# Reading the mutations of a minibinder against an ArsR family regulator

The target is an ArsR family transcriptional regulator from Flavobacterium.

Target sequence: MGITKTFGFSFKINEMSDILKALGNPARLKIIQFLMDSPSSACGDIIEVLPLAQSTVSKHLSELKRVKLIKGKNKGNNIYYSLNIKTWEKVKDFVLSEINLPKED

Starting binder sequence: SGMFALFAAMARLYDIRDMILAETPQAKEISRLVTEIARREYESGRVDERRLENIMTEAERLVREGRADDAIEYLREVLAQ

Predicted structure:
């Protein structure tokens, strides 16, 4: 019997929906998984783990950056990418809330 | 890890919802079914990453082919097991 109220959070849900849609691509998921293990990586390092052209990898990185799942930092002639921990924590909290069951009757 | 697999499945659900408009009965039912599948995996204490990946890949394929009702039947069969 648990009825979950969904009203009152539509703006926050829309922001999270945008983040989750960006994350919901297999190539982008692999990038996130890679950055969990290698927290400061250049685009070239990321290309090595994906069977995709550089321009396609760059588009994926741009999409992840747009929703703030990753950060880019310039170091010399390269951009280095890392997870945005604050955004990732929001994703984790949301998903855990979504899959929790009401207490048993 | 098993937790990443749950996050991935839920993220892919949101991509599926974008394909078929979230307000439709099909999107709502797919959301309900995927959420329940993810909840059961979490509650089992042993999240099967490959199984979740396969489930979401098949559901996504069916939706991408315009076969949302078939995706619903597939997800219902997954839950019945």
């Amino acid at each position: 019997m648990g009825i979950t109220k969904t009203f009152g959070f539509s703006f926050k849900i829309n922001e999270m929906s945008d983040i989750l849609k960006a994350l919901g691509n297999p190539a982008r998921l692999k990038i996130i998984q890679f950055l969990m293990d290698s927290p400061s990586s250049a685009c070239g390092d990321i290309i090595e783990v994906l069977p995709l052209a550089q321009s396609t990898v760059s588009k994926h990185l741009s999409e992840l950056k747009r929703v703030k799942l990753i950060k880019g930092k310039n170091k010399g002639n390269n951009i280095y990418y890392s997870l945005n921990i604050k955004t990732w924590e929001k994703v984790k909290d949301f998903v855990l809330s979504e899959i929790n069951l009401p207490k048993e009757d | 890890s098993g937790m990443f697999a749950l996050f991935a499945a839920m993220a892919r659900l949101y991509d599926i919802r974008d394909m078929i408009l979230a307000e439709t009965p099909q999107a709502k039912e797919i959301s309900r079914l995927v959420t329940e599948i993810a909840r059961r995996e979490y509650e089992s204490g042993r999240v099967d990453e490959r199984r979740l990946e396969n489930i979401m890949t098949e559901a996504e394929r069916l939706v991408r082919e315009g076969r949302a009702d078939d995706a619903i039947e597939y997800l219902r069969e997954v839950l019945a097991q």

Every verdict on binding is a prediction, as structures and outcomes alike are computed rather than measured.

## Step 1

Problem: What does Tyr14→Ile, in the binder's first helix, do to the starting design?

Solution: It is predicted to be strongly deleterious, so the start remains the baseline, the design to beat. Tyr14 rests against the target's Ser17, Leu20 and Phe94, whereas the variant cannot be placed reliably on the target. Isoleucine is hydrophobic but probably lacks the ring's reach and flat face.

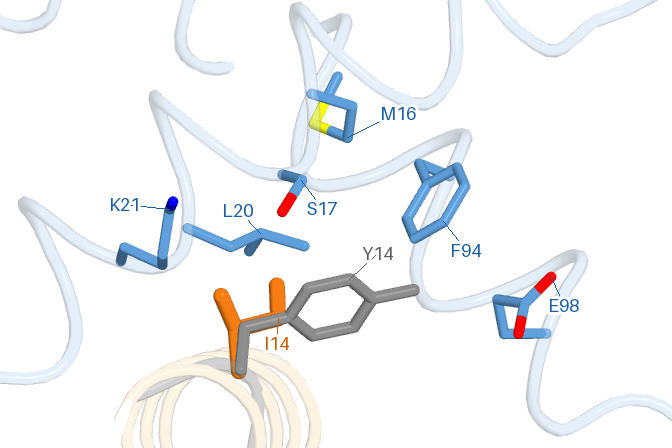
Tyr14→Ile laid onto the earlier design's pose, with the old side chain gray, the new one orange and target residues including Ser17, Leu20 and Phe94 blue. In every panel, a dashed line is a polar contact in that particular model; the text goes by what most predictions agree on, which may be fewer bonds.

## Step 2

Problem: How does Phe7→Gln, earlier in the same helix, fare?

Solution: The calculation strongly disfavors it, and the baseline stands. Phe7 lies against the target's Trp88, Lys92 and Val95; with glutamine, no convincing complex emerges. This largely nonpolar patch likely offers an amide little in return for shedding its water.

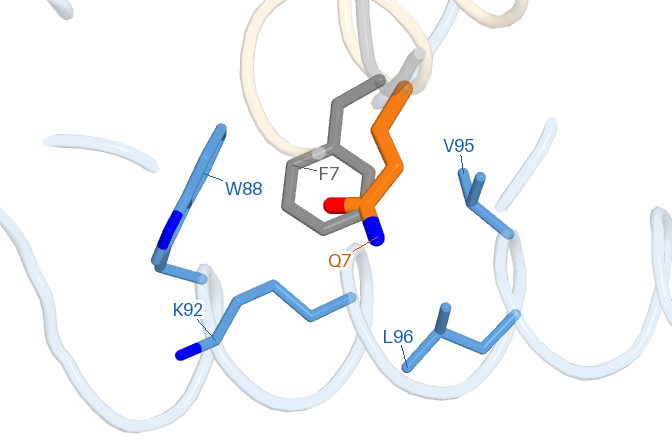
Phe7→Gln laid onto the earlier design's pose, beside target Trp88, Lys92 and Val95.

## Step 3

Problem: What follows from Ala11→Phe in helix 1?

Solution: The mutation is predicted to be strongly deleterious and is dropped. Alanine's methyl group nestles against the target's Leu20 and Leu23. With phenylalanine the binder's placement becomes uncertain, suggesting that the surfaces approach too closely here to admit a ring.

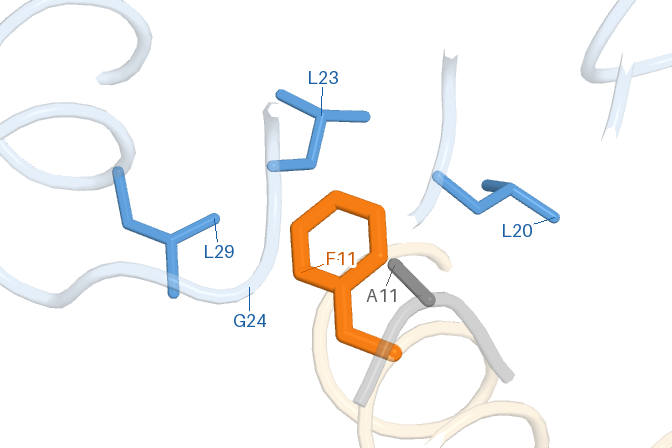
Ala11→Phe with target Leu20, Leu23, Gly24 and Leu29.

## Step 4

Problem: How does the design respond to Phe7→Val?

Solution: This is strongly favored by the calculation and becomes the baseline. Valine keeps the contacts with the target's Trp88, Lys92 and Val95, while the binder's Met3 now also reaches Lys92 and Val95. A compact hydrophobic group may suit this patch while letting the neighboring helical turn settle closer.

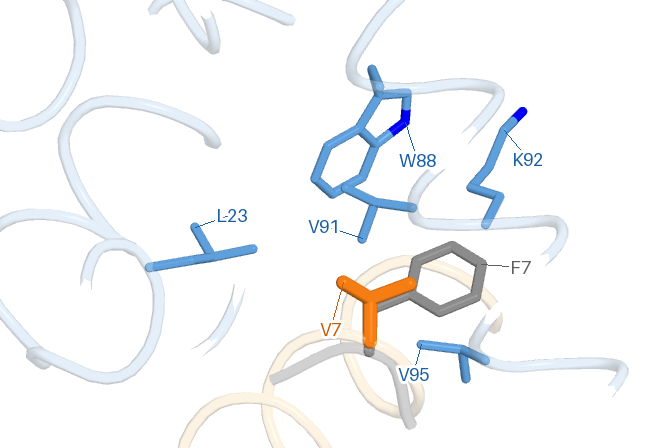
Phe7→Val among target Trp88, Val91, Lys92 and Val95.

## Step 5

Problem: What happens when Ala38→Leu in helix 2 accompanies Glu49→Ala in helix 3?

Solution: The pair is predicted to be beneficial, and both join the baseline. Leu38 leans on the target's Ile99, which alanine only grazes, and position 49 gives up a marginal contact with target Gln33. The binder's Met10 also gains contact with target Glu98. Better coverage of Ile99 is a plausible cause, but neither mutation is tested alone.

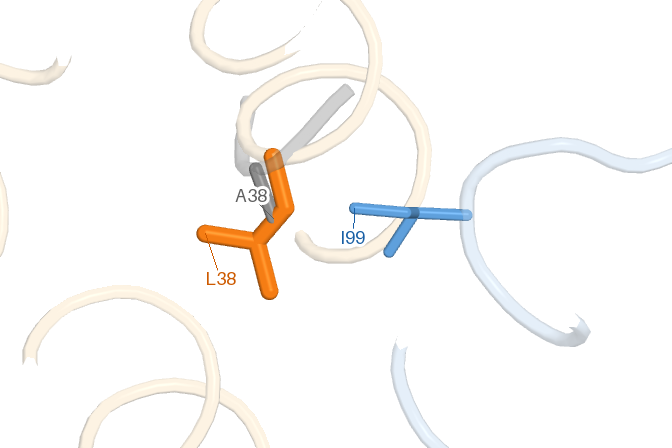
Ala38→Leu beside target Ile99.

## Step 6

Problem: What is the effect of Ala8→Glu in helix 1?

Solution: It is strongly disfavored, so Ala8 stays. Either side chain touches the target's Leu29, but with glutamate the binder's Arg12 loses target Gly24 and Leu29, although binder Val7 picks up target Val91. A carboxylate beside a leucine is probably costly, and it may also draw the arginine away.

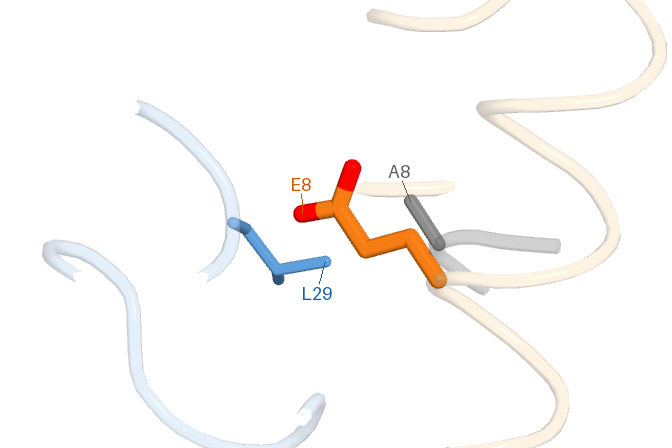
Ala8→Glu beside target Leu29.

## Step 7

Problem: How do Ile20→Glu in binder helix 1 and Leu52→Met in helix 3 fare together?

Solution: They are predicted to be deleterious, and neither is kept. Neither position consistently touches the target before or after, so the contacts do not explain the result. An effect on the binder's own fold is possible.

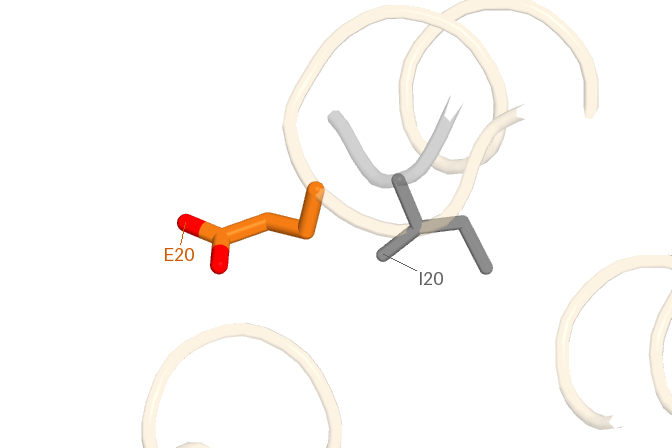
The binder's Ile20→Glu, with no target residue near enough to draw.

## Step 8

Problem: What comes of Met10→Ser in helix 1?

Solution: It is predicted to be neutral, and the baseline retains methionine. Met10 meets the target's Val95 and Glu98, while serine reaches only Val95, which the binder's Met3 no longer touches. Meanwhile binder Tyr14 contacts and hydrogen-bonds to target Glu98, and binder Asp15 meets target Gly24. The gains and losses may roughly cancel.

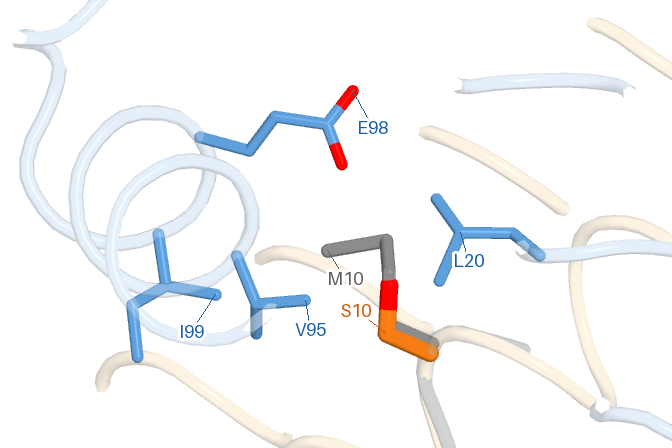
Met10→Ser with target Leu20, Val95, Glu98 and Ile99.

## Step 9

Problem: What does combining Ala8→Gly with Tyr42→Phe in helix 2 do?

Solution: The calculation disfavors the combination, leaving the baseline unchanged. Glycine hardly reaches the target's Leu29, while Phe42 keeps target Leu96 and Ile99 and adds Asn100. Glycine removes a methyl group and tends to loosen helices, making it the likelier culprit, though the two effects cannot be separated.

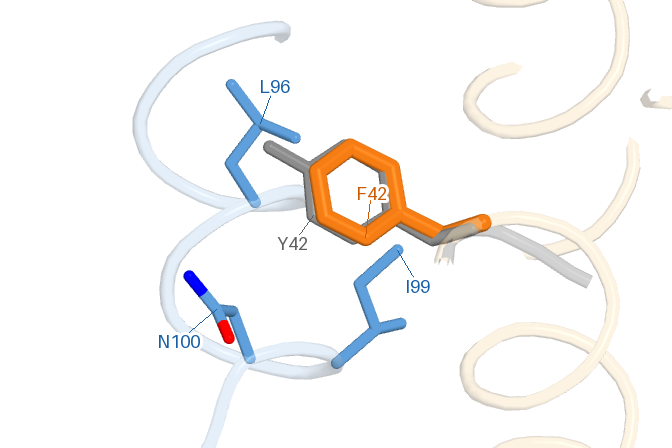
Tyr42→Phe with target Leu96, Ile99 and Asn100.

## Step 10

Problem: How does Tyr14→Gln compare with the baseline?

Solution: It is predicted to be strongly deleterious and is set aside. Glutamine holds the target's Leu20 but loses Ser17 and Phe94. The binder's Arg12 also leaves target Gly24, while binder Val7 gains target Val91. A flexible amide apparently cannot cover the surface that the ring spans.

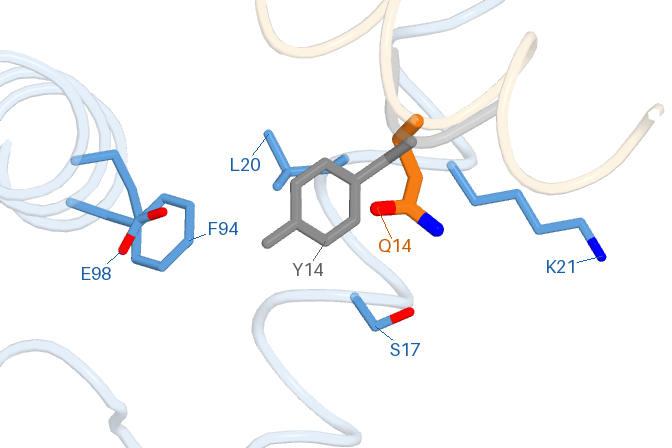
Tyr14→Gln near target Ser17, Leu20 and Phe94.

## Step 11

Problem: What does Tyr42→Leu do in helix 2?

Solution: The mutation is predicted to be neutral, and tyrosine stays. Both side chains lie against the target's Leu96 and Ile99. These aliphatic partners seem to need only a nonpolar surface, with no special demand for a ring or hydroxyl.

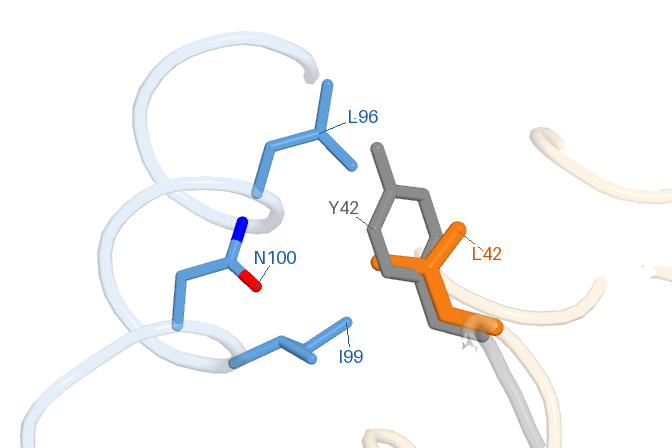
Tyr42→Leu with target Leu96, Ile99 and Asn100.

## Step 12

Problem: What results from Leu6→Phe in helix 1 together with Arg39→Val in helix 2?

Solution: The pair is strongly disfavored and discarded. In the baseline, Leu6 only brushes the target's Val95 and Ile99, while Arg39 lies along Ile99 and hydrogen-bonds to its backbone. The variant has no dependable bound arrangement. Valine's side chain cannot donate that bond, and phenylalanine may crowd its surroundings; either could be responsible.

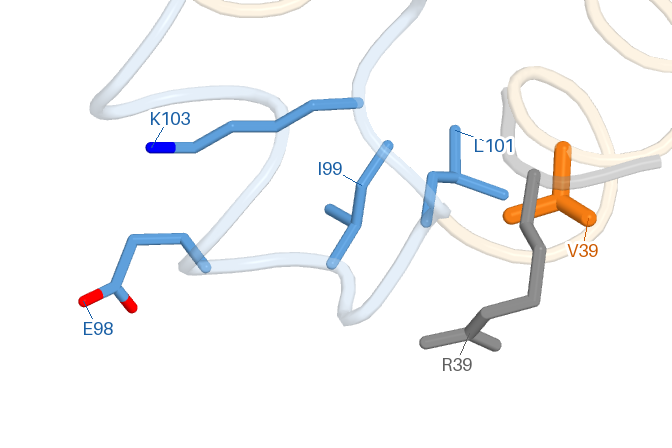
Arg39→Val near target Glu98, Ile99, Leu101 and Lys103.

## Step 13

Problem: Where does Ala11→Tyr leave the design?

Solution: It is predicted to be strongly deleterious, so alanine remains. Tyrosine keeps the target's Leu20 but trades Leu23 for Gly24. Along the binder, Met3 loses target Val95, Ala8 loses target Leu29, and Val7 exchanges target Lys92 for Val91. Such widespread changes suggest that the ring displaces the helix.

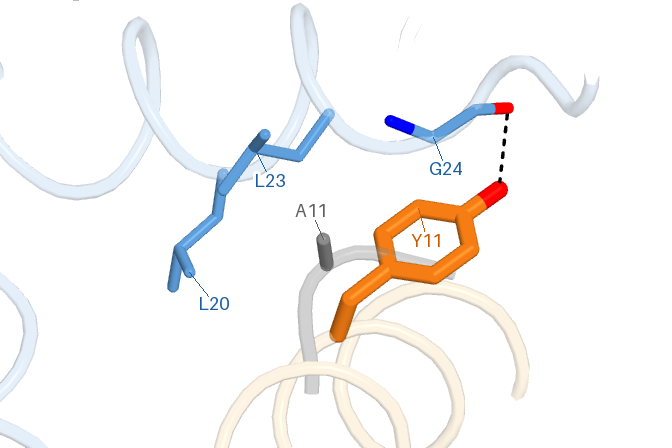
Ala11→Tyr with target Leu20, Leu23 and Gly24.

## Step 14

Problem: How does the aliphatic substitution Ala11→Ile fare?

Solution: The calculation strongly disfavors it, and the baseline holds. Isoleucine touches the target's Leu23 but not Leu20. The binder's Met3, Ala8 and Arg12 lose target Val95, Leu29 and Gly24, respectively, although binder Val7 gains target Val91. Taken with phenylalanine and tyrosine, this points to bulk as the difficulty, even between hydrophobic neighbors.

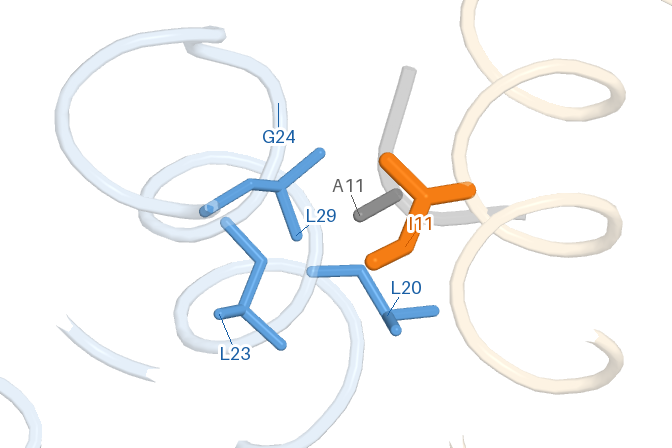
Ala11→Ile with target Leu20, Leu23, Gly24 and Leu29.

## Step 15

Problem: What do the adjacent mutations Leu38→Gly and Arg39→Leu do in helix 2?

Solution: Together they are predicted to be strongly deleterious, and neither carries forward. Both baseline residues press on the target's Ile99, with arginine also hydrogen-bonding to its backbone; the variant cannot be positioned with confidence. Lost packing, the missing bond and a more flexible helix could each contribute.

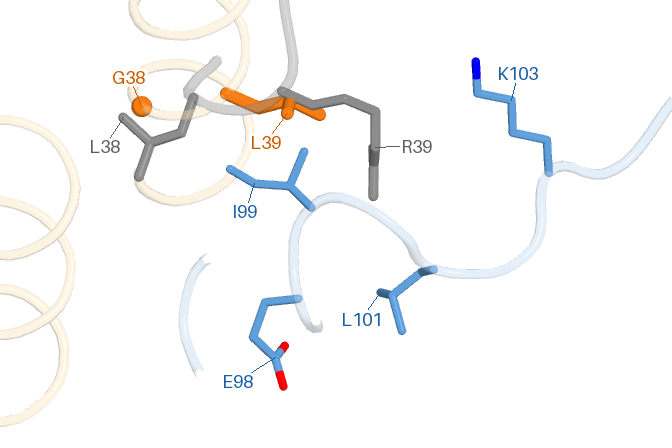
Leu38→Gly and Arg39→Leu near target Glu98, Ile99, Leu101 and Lys103.

## Step 16

Problem: What is the outcome of Val7→Trp?

Solution: It is disfavored, and valine stays. Tryptophan retains the target's Trp88, Lys92 and Val95 and adds Met36, but the binder's Met3 loses target Lys92, Val95 and Leu96. Like phenylalanine, it seems to occupy this site at Met3's expense. Size alone is not the explanation, since the gap between valine and the smaller phenylalanine ring is wider.

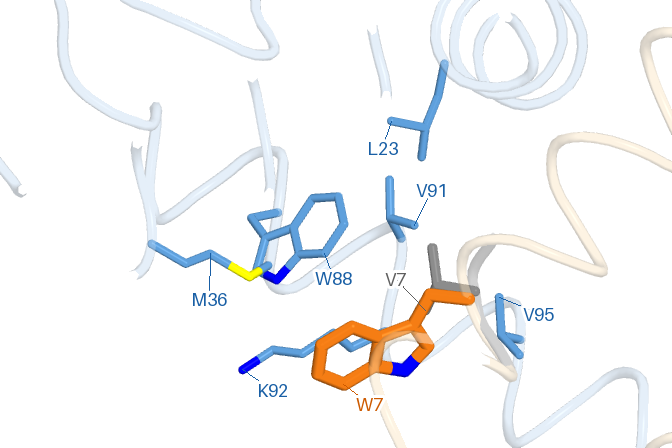
Val7→Trp among target Met36, Trp88, Lys92 and Val95.

## Step 17

Problem: How does the design respond to Asp15→Val in helix 1?

Solution: The mutation is predicted to be beneficial and enters the baseline. Aspartate only skims the target's Lys21 and Gly24, whereas valine settles against both. Glycine leaves its backbone exposed and lysine has a long hydrocarbon stem, so a nonpolar group plausibly suits this spot despite the nearby positive charge.

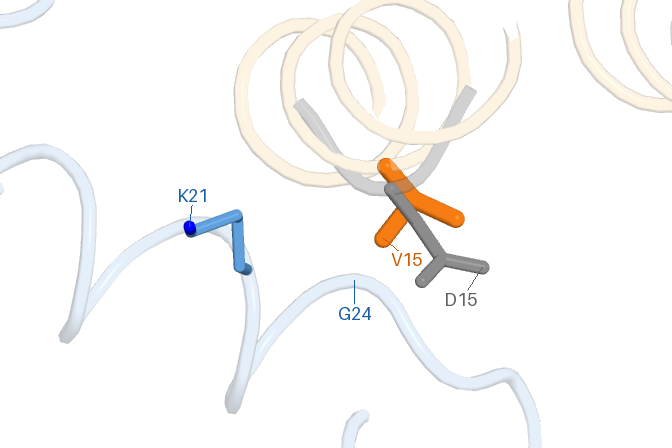
Asp15→Val beside target Lys21 and Gly24.

## Step 18

Problem: What does Tyr14→Asn do in this baseline?

Solution: It is strongly disfavored by the calculation, and tyrosine is retained. Asparagine keeps the target's Leu20 but misses Ser17 and Phe94. Binder Ala11 loses target Leu20 and binder Arg12 loses target Gly24 and Leu29, while binder Val7 gains target Val91. The ring probably helps seat this whole stretch of helix.

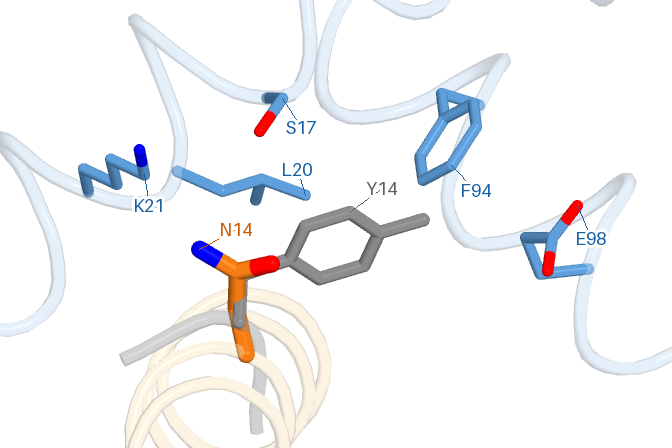
Tyr14→Asn near target Ser17, Leu20 and Phe94.

## What the target wants from a binder

The best design overall is the baseline from step 17. It carries Phe7→Val, Asp15→Val, Ala38→Leu and Glu49→Ala, is strongly favored over the start, and has a confidently predicted interface.

Final binder sequence: SGMFALVAAMARLYVIRDMILAETPQAKEISRLVTEILRREYESGRVDARRLENIMTEAERLVREGRADDAIEYLREVLAQ

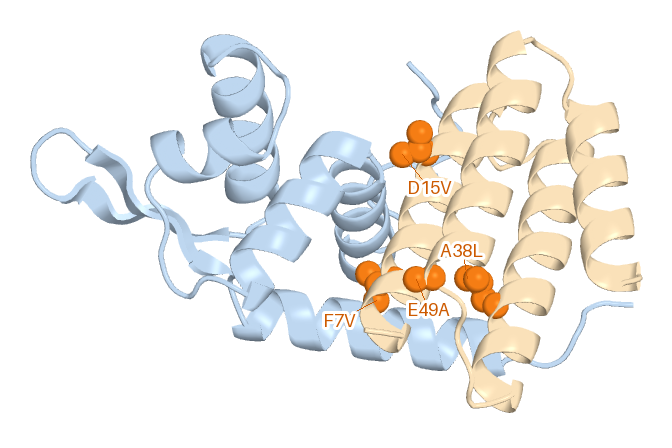
The whole final complex, with the target pale blue, the binder pale orange and side chains that differ from the start as orange spheres.

Binder helix 1 carries most of the modelled interface. The predictions favor a compact hydrophobic residue at position 7, facing target Trp88, Lys92 and Val95, and alanines at positions 8 and 11, facing the target's leucines. They favor tyrosine at 14, spanning target Ser17, Leu20 and Phe94, and valine over aspartate at 15. The binder's Met3, Phe4 and Arg12 add packing, and its Asp18 forms a salt bridge with target Lys21, though none of these is varied.

Binder helix 2 gathers Thr35, Leu38, Arg39 and Tyr42 around target Ile99, while its Glu36 forms a salt bridge with target Lys103. The calculation favors designs with leucine at 38 and arginine at 39, although that evidence comes only from paired mutations. Leucine serves about as well as tyrosine at 42, and back on helix 1, position 10 tolerates serine.

The predictions argue against glutamine or a large ring at binder position 7, glutamate and possibly glycine at 8, bulk at 11, and isoleucine or an amide at 14. Overall, they favor side chains that fit their own patch of the target while leaving their neighbors' contacts intact.